# Redesigning a minibinder against a bacterial CDGSH protein

An aspartate sits in a loop at the heart of this site, between a cysteine and a glycine. It belongs to the target, a bacterial iron-binding zinc finger CDGSH type domain-containing protein.

Target sequence: MNPVIANNKPCKVTLEKSKEYFFCVCGKSGNQPFCDGSHAGTGLKPKLFTPEKTGSFYLCQCKQSANIPYCDGTHKQFTDAMIGEEGPAIQKGNDEAPDEKTSE

Starting binder, 84 residues: PSLSERLTLRLQRLDMRRTRLSRRATRKHPGSSEVRDFVTDSANWADEIDYEKMMREGASVKELLRMIRRMKRIIRELRRMINQ

In silico complex, binder last:
């Protein structure tokens, strides 16, 4: 199954260097952005990660970031109505759209 | 629309471009800590921008221009990473 869009905004959290965290990949956790076991039966597993520095991070809650567990801005394409729904299949072609020159 | 509103919309368009380029750079260089860290840090900064509040309440033109310049620098670096 595709990950569920848990929210269309990232979660700002304070993380500690070298501590272990379990990031929810499936989008069904009641303890977003972290795993609470809701991935059981989905075919998806939480992502274990350890931050390289202590500080504030924006963690993905749309579950569609290319930079999981960290936000990369992908959430901005999802509307409030899409929260709770399965997200799109990961599509490399969507990232290949022509890049328009930046205007002043 | 006011100058503040026009600049806020421009900033938002640049932010969407930044997101597309961030995804491309990440996919082009899987496993690169340099790309991961840059995308993470630039997204952390961009996520502090509250477009709805700025459109509703207005924002300083000087601040908006500063944010646009920073966004353009981020986009330039992402293009460089994609092209390596």
């Amino acid at each position: 199954m595709n990950p569920v869009i848990a929210n269309n905004k990232p979660c700002k959290v304070t993380l500690e260097k070298s501590k272990e965290y379990f990031f929810c990949v499936c989008g069904k956790s009641g303890n977003q952005p972290f795993c609470d076991g809701s991935h059981a039966g989905t075919g998806l597993k939480p992502k274990l990660f350890t931050p390289e520095k202590t500080g504030s991070f924006y963690l993905c809650q749309c579950k569609q970031s290319a930079n999981i567990p960290y936000c990369d801005g992908t959430h901005k394409q999802f509307t409030d109505a899409m929260i709770g729904e399965e997200g799109p299949a990961i599509q490399k072609g969507n990232d290949e759209a022509p890049d328009e020159k930046t205007s002043e | 629309p006011s100058l503040s509103e026009r600049l806020t919309l421009r900033l938002q368009r640049l932010d969407m471009r930044r997101t597309r380029l961030s995804r491309r750079a990440t996919r082009k260089h899987p496993g690169s800590s340099e790309v991961r860290d840059f995308v993470t840090d630039s997204a952390n900064w961009a996520d502090e921008i509250d477009y709805e509040k700025m459109m509703r309440e207005g924002a300083s033109v000087k601040e908006l221009l500063r944010m646009i310049r920073r966004m353009k620098r981020i986009i330039r670096e992402l293009r460089r990473m994609i092209n390596q």

All structures and outcomes here are computed predictions, untested by experiment. Residues belong to the binder unless marked as the target's.

1. What are L14F, D37N and A43E likely to do to binding? L14 has no steady contact, D37 lies near the like-charged target E52, and A43 rests against target D72. They likely diminish it greatly, leaving no reliable bound arrangement. A glutamate beside target D72 may be repelled, though its effect is not isolated.

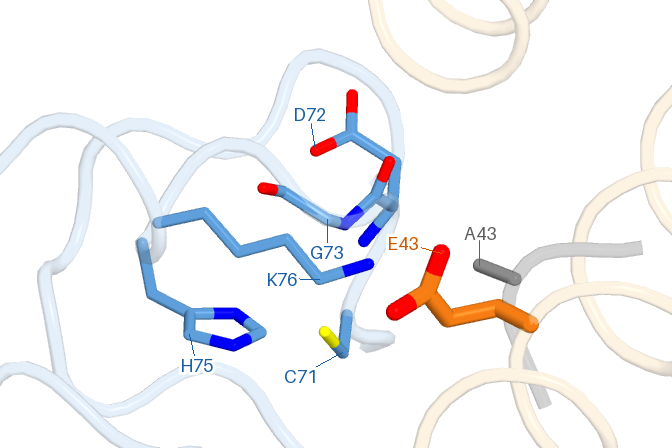
A43E near target D72 and H75, with the old side chain gray, the new one orange and target residues blue. Only one of the repeated predictions is pictured each time, with dashes for its possible hydrogen bonds; the description keeps to bonds found in a majority of the models.

2. In helix 1, R17 forms salt bridges with target D99 and E100, and R24 lies against target D95. What do R17L and R24L do to affinity? They lower predicted affinity sharply, and no clear complex emerges. This acidic stretch probably favors positive charges, which leucine lacks.

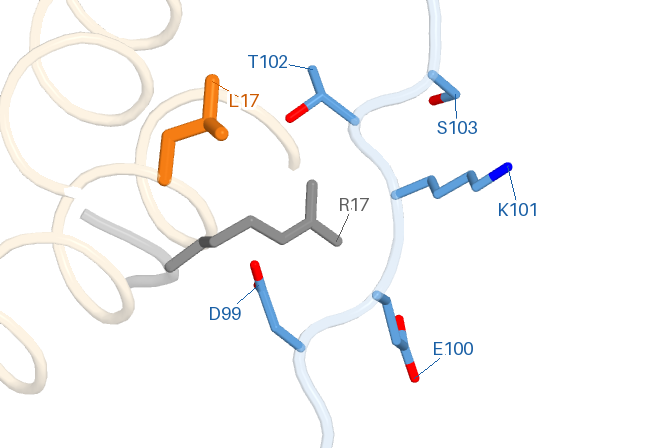
R17L, overlaid on the earlier design's pose, near target D99 and E100.

3. R17 pairs with those acids, R18 sits near the like-charged target K76, and N44 touches target Y58. Does the R17K, R18W, N44Q variant retain less affinity than the best design so far? Yes, it is predicted to retain far less. Its placement is uncertain, so contacts cannot explain the loss.

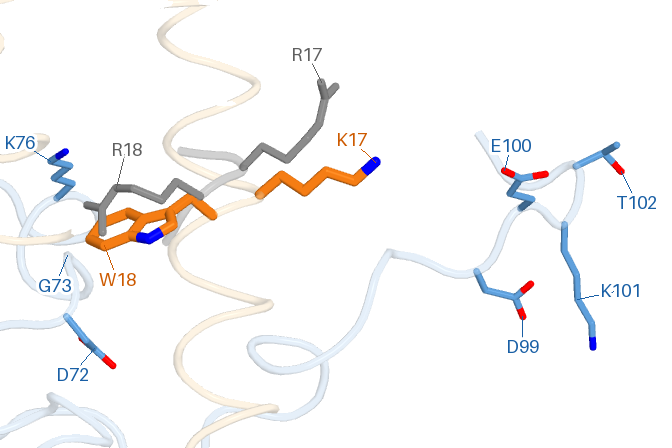
R18W and R17K with target D72, K76, D99 and E100.

4. V39 in helix 2 nestles against target N67 and D72, while R79 in helix 4 forms a salt bridge with target D99. How do V39Q and R79K change binding? They erode predicted binding severely, with no dependable fit. Glutamine may be too long or polar here, and lysine may not reproduce arginine's bonds.

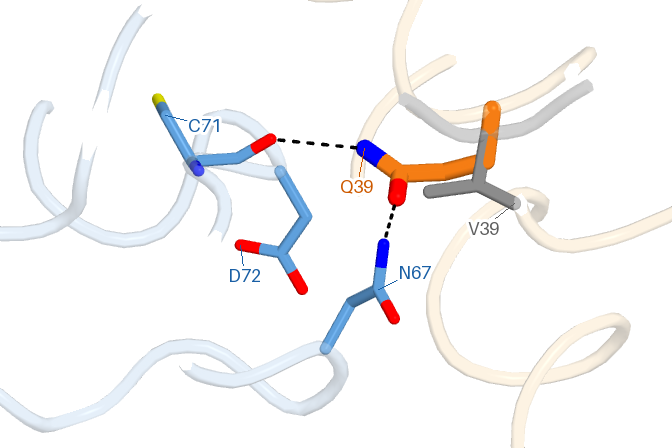
V39Q beside target N67, C71 and D72.

5. How would M16G, V39I and R79K change the interaction? M16 grazes target K76, and the other two have the contacts just described. The replacements are predicted to weaken it. I39 keeps valine's partners, but K79 only touches target D99, losing the salt bridge and a hydrogen bond to the target E100 backbone. R10 also loses its bond to target E104, and glycine may loosen helix 1. Since variant 4 shares R79K, its steeper fall probably involves Q39.

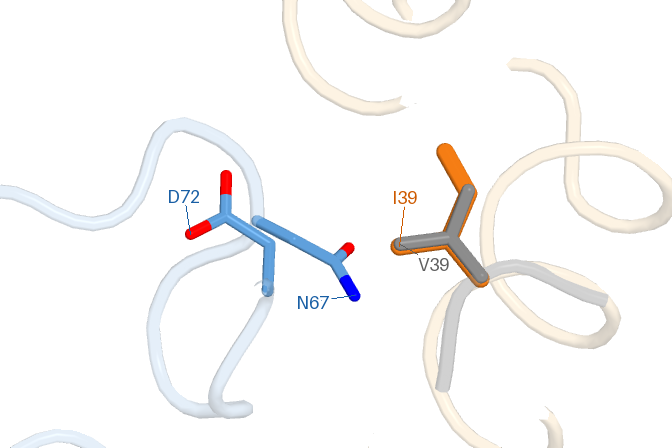
V39I beside target N67 and D72.

6. R17S and N44W replace the partners of target D99 and E100 and of target Y58, respectively. What is their impact on the bound state? The modelled state is strongly destabilised and has no trustworthy geometry. Lost charge pairing or tryptophan's bulk could be responsible.

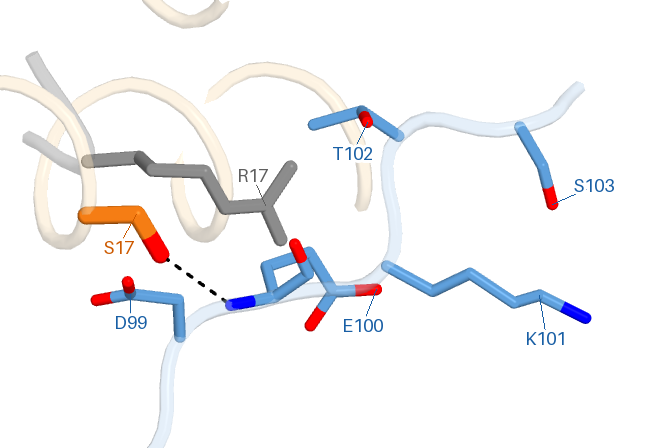
R17S near target D99, E100 and K101.

7. In helix 2, D37 is close to target E52 and D47 leans on target Y58. What are D37N and D47E likely to do to binding? They likely enhance it, and both are carried forward. E47 reaches target P10, Y58, C71 and H75, hydrogen bonding to the histidine, while N37 just brushes target E52. Longer reach and reduced repulsion may both help, despite lost contacts at R10 and D15.

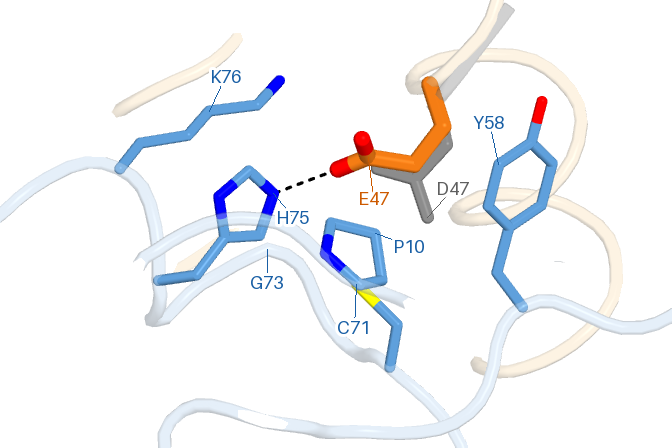
D47E among target P10, Y58, C71 and H75.

8. R23 forms salt bridges with target D72 and D95 and hydrogen bonds with target Q64 and T74. R24 skims target D95 to A97, and A43 meets target D72. What do R23L, R24E and A43P do to affinity? They lower expected affinity drastically, giving no convincing complex. Each is suspect: leucine cannot make those bonds, glutamate faces acids, and proline disrupts helices.

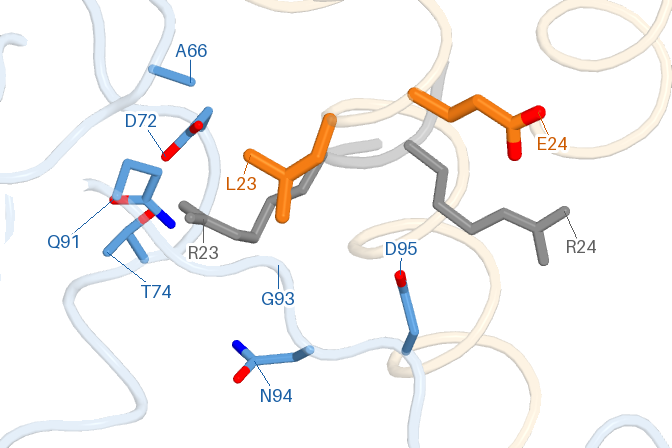
R23L and R24E with target A66, D72, T74 and D95.

9. R18 now hydrogen bonds to the target D72 backbone, R36 pairs with target E52, and K72 has no lasting contact. Does the R18H, R36S, K72Y variant retain less affinity than the best design so far? Yes, much less is predicted, and the binder cannot be placed reliably. Losing the arginines' polar contacts is a plausible cause.

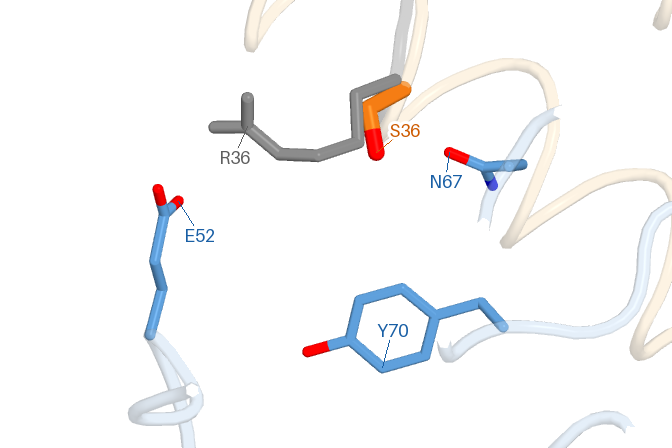
R36S, overlaid on the earlier design's pose, near target E52, N67 and Y70.

10. T26 touches target A66, while M67 and E77 in helix 4 have no regular target partner. How do T26I, M67K and E77Q change binding? They leave predicted binding about as it is, and are not kept. I26 adds target N67, and R27 and T40 gain contacts, but R36 loses its salt bridge and V39 loses target D72. These shifts may cancel.

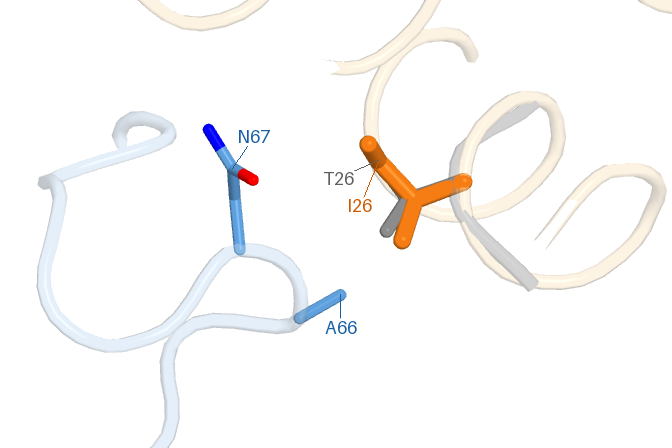
T26I beside target A66 and N67.

11. R10 now lacks a steady contact, R24 grazes target D95 to A97, and A43 sits against target D72. How would R10N, R24I and A43R change the interaction? They would be expected to weaken it greatly, and no clear arrangement appears. With either charge at position 43 accompanying a large loss, space there may be tight.

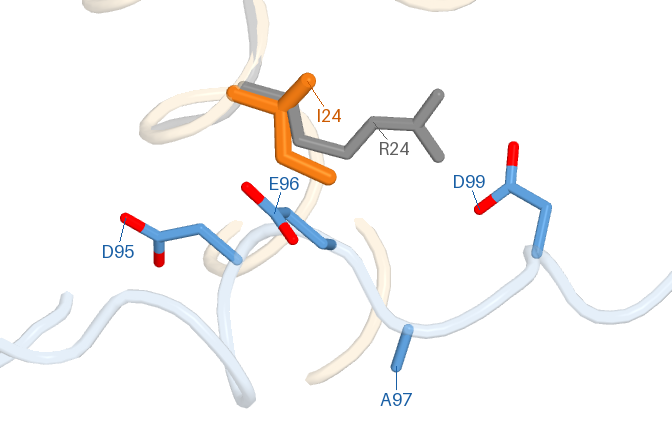
R24I, overlaid on the earlier design's pose, near target D95, E96 and A97.

12. L21 has no consistent contact, S22 brushes target D72, and R23 bridges target D72 and D95. How do L21M, S22L and R23T affect the bound state? It is heavily destabilised in the prediction, with no settled placement. Threonine is probably a poor substitute for the long, charged arginine, and L22 may add crowding.

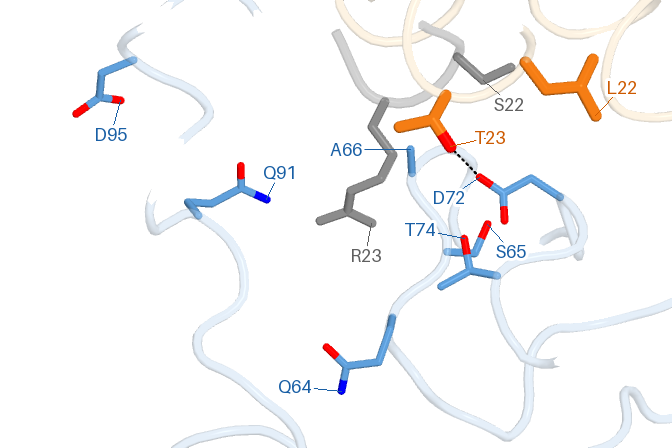
R23T and S22L with target Q64, D72, T74 and D95.

13. Neither R10 nor L21 holds the target steadily, while N44 touches target Y58 and bonds to its backbone. What are R10L, L21V and N44Q likely to do to binding? They likely enhance it, and all three are kept. Q44 stays against target Y58 without the hydrogen bond, and D15 regains its packing against target K76. These small shifts do not clearly explain the gain.

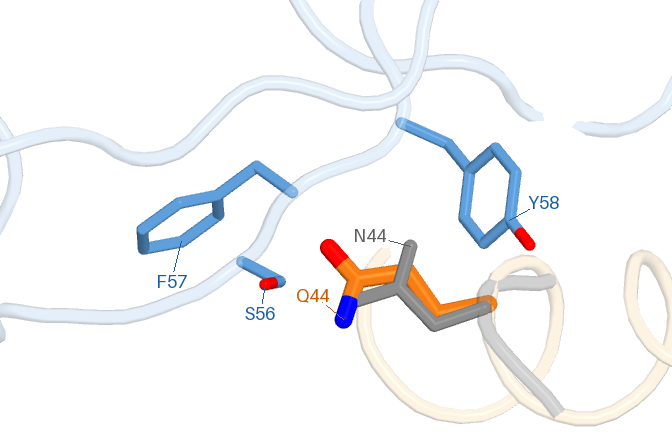
N44Q beside target S56, F57 and Y58.

14. R24 grazes target E100, V39 meets target N67, and E47 holds its earlier contacts plus a salt bridge to target K76. What do R24K, V39Y and E47D do to affinity? They lower computed affinity steeply, leaving no credible complex. Aspartate probably falls short of target H75, and tyrosine may be too large for position 39.

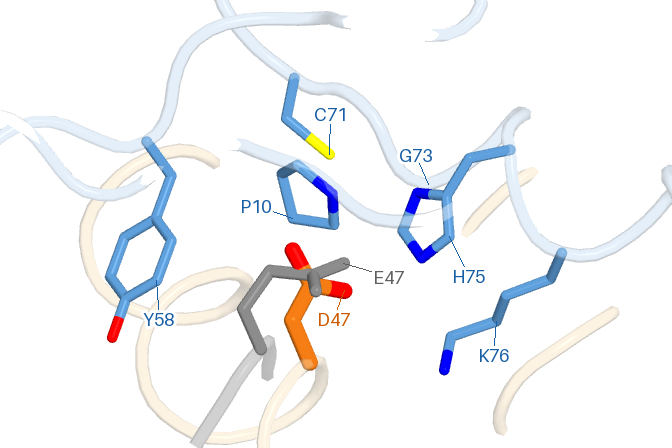
E47D among target P10, Y58, H75 and K76.

15. R17 has no steady contact at this stage, while R23 keeps its network around target D72 and D95. Does the R17M, R23K variant retain less affinity than the best design so far? Yes, it is modelled to retain far less. M17 finds no partner, and K23 only touches target A66. Charge alone seems insufficient at position 23, probably because arginine's broad guanidinium group can bond in several directions.

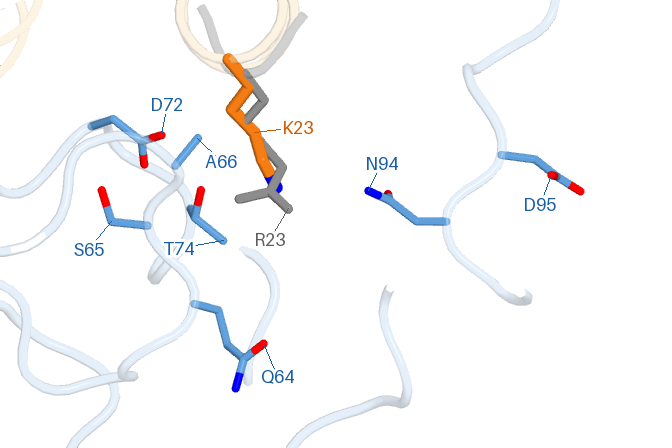
R23K with target Q64, A66, D72, T74 and D95.

16. P1, at the chain's start, has no stable contact, T26 rests on target A66, and Y51 in helix 3 skims target K76. How do P1Q, T26V and Y51F change binding? They boost predicted binding, and all are kept. Q1 and F51 gain no contacts, and D15 loses its packing against target K76. V26 now lies against target N67, where R36 also gains packing and a backbone hydrogen bond. A closer fit around that asparagine may explain the improvement.

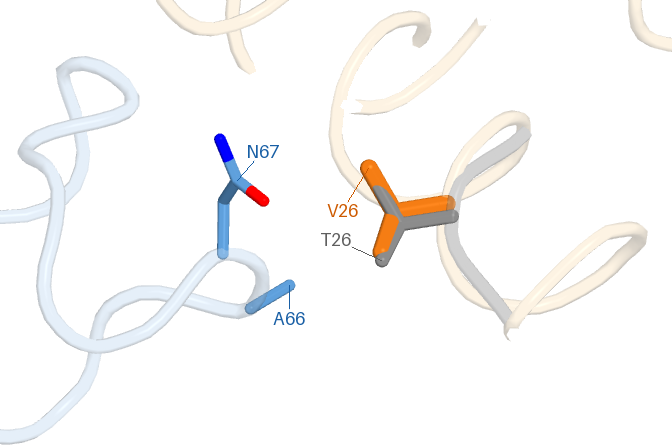
T26V beside target A66 and N67.

Variant 16 is the best overall, with predicted binding far better than the start. It carries P1Q, R10L, L21V, T26V, D37N, N44Q, D47E and Y51F.

Final sequence: QSLSERLTLLLQRLDMRRTRVSRRAVRKHPGSSEVRNFVTDSAQWAEEIDFEKMMREGASVKELLRMIRRMKRIIRELRRMINQ

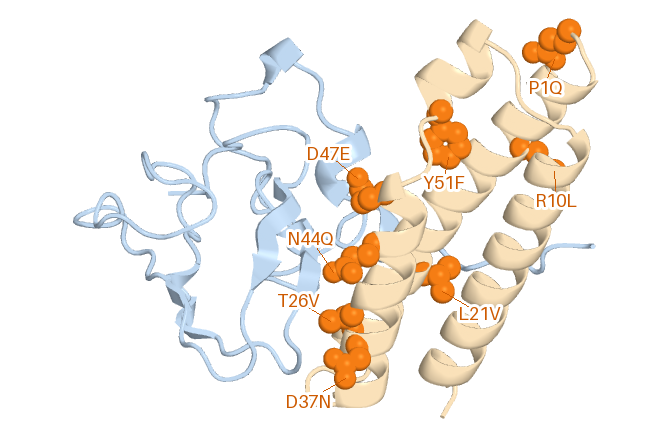
The whole final complex, with the target pale blue, the binder pale orange and side chains that differ from the start as orange spheres.

The predictions favor arginines facing this target's acids, most clearly R23 between target D72 and D95. R27 also pairs with target D95, and R17 and R79 with target D99, while R18 bonds to the target D72 backbone. Around target N67, the best design places compact valines at 26 and 39 and hydrogen bonding side chains at R36 and T40. Along helix 2, it has neutral N37 near target E52, small A43 against target D72, and Q44, E47 and E48 around target Y58, with E47 long enough to reach target H75.

The predictions argue against replacing R23 or R79, even with lysine, shortening E47, putting glutamine or tyrosine at 39, and putting charged residues or proline at 43. Every variant combines several replacements, so these preferences for single positions remain inferences.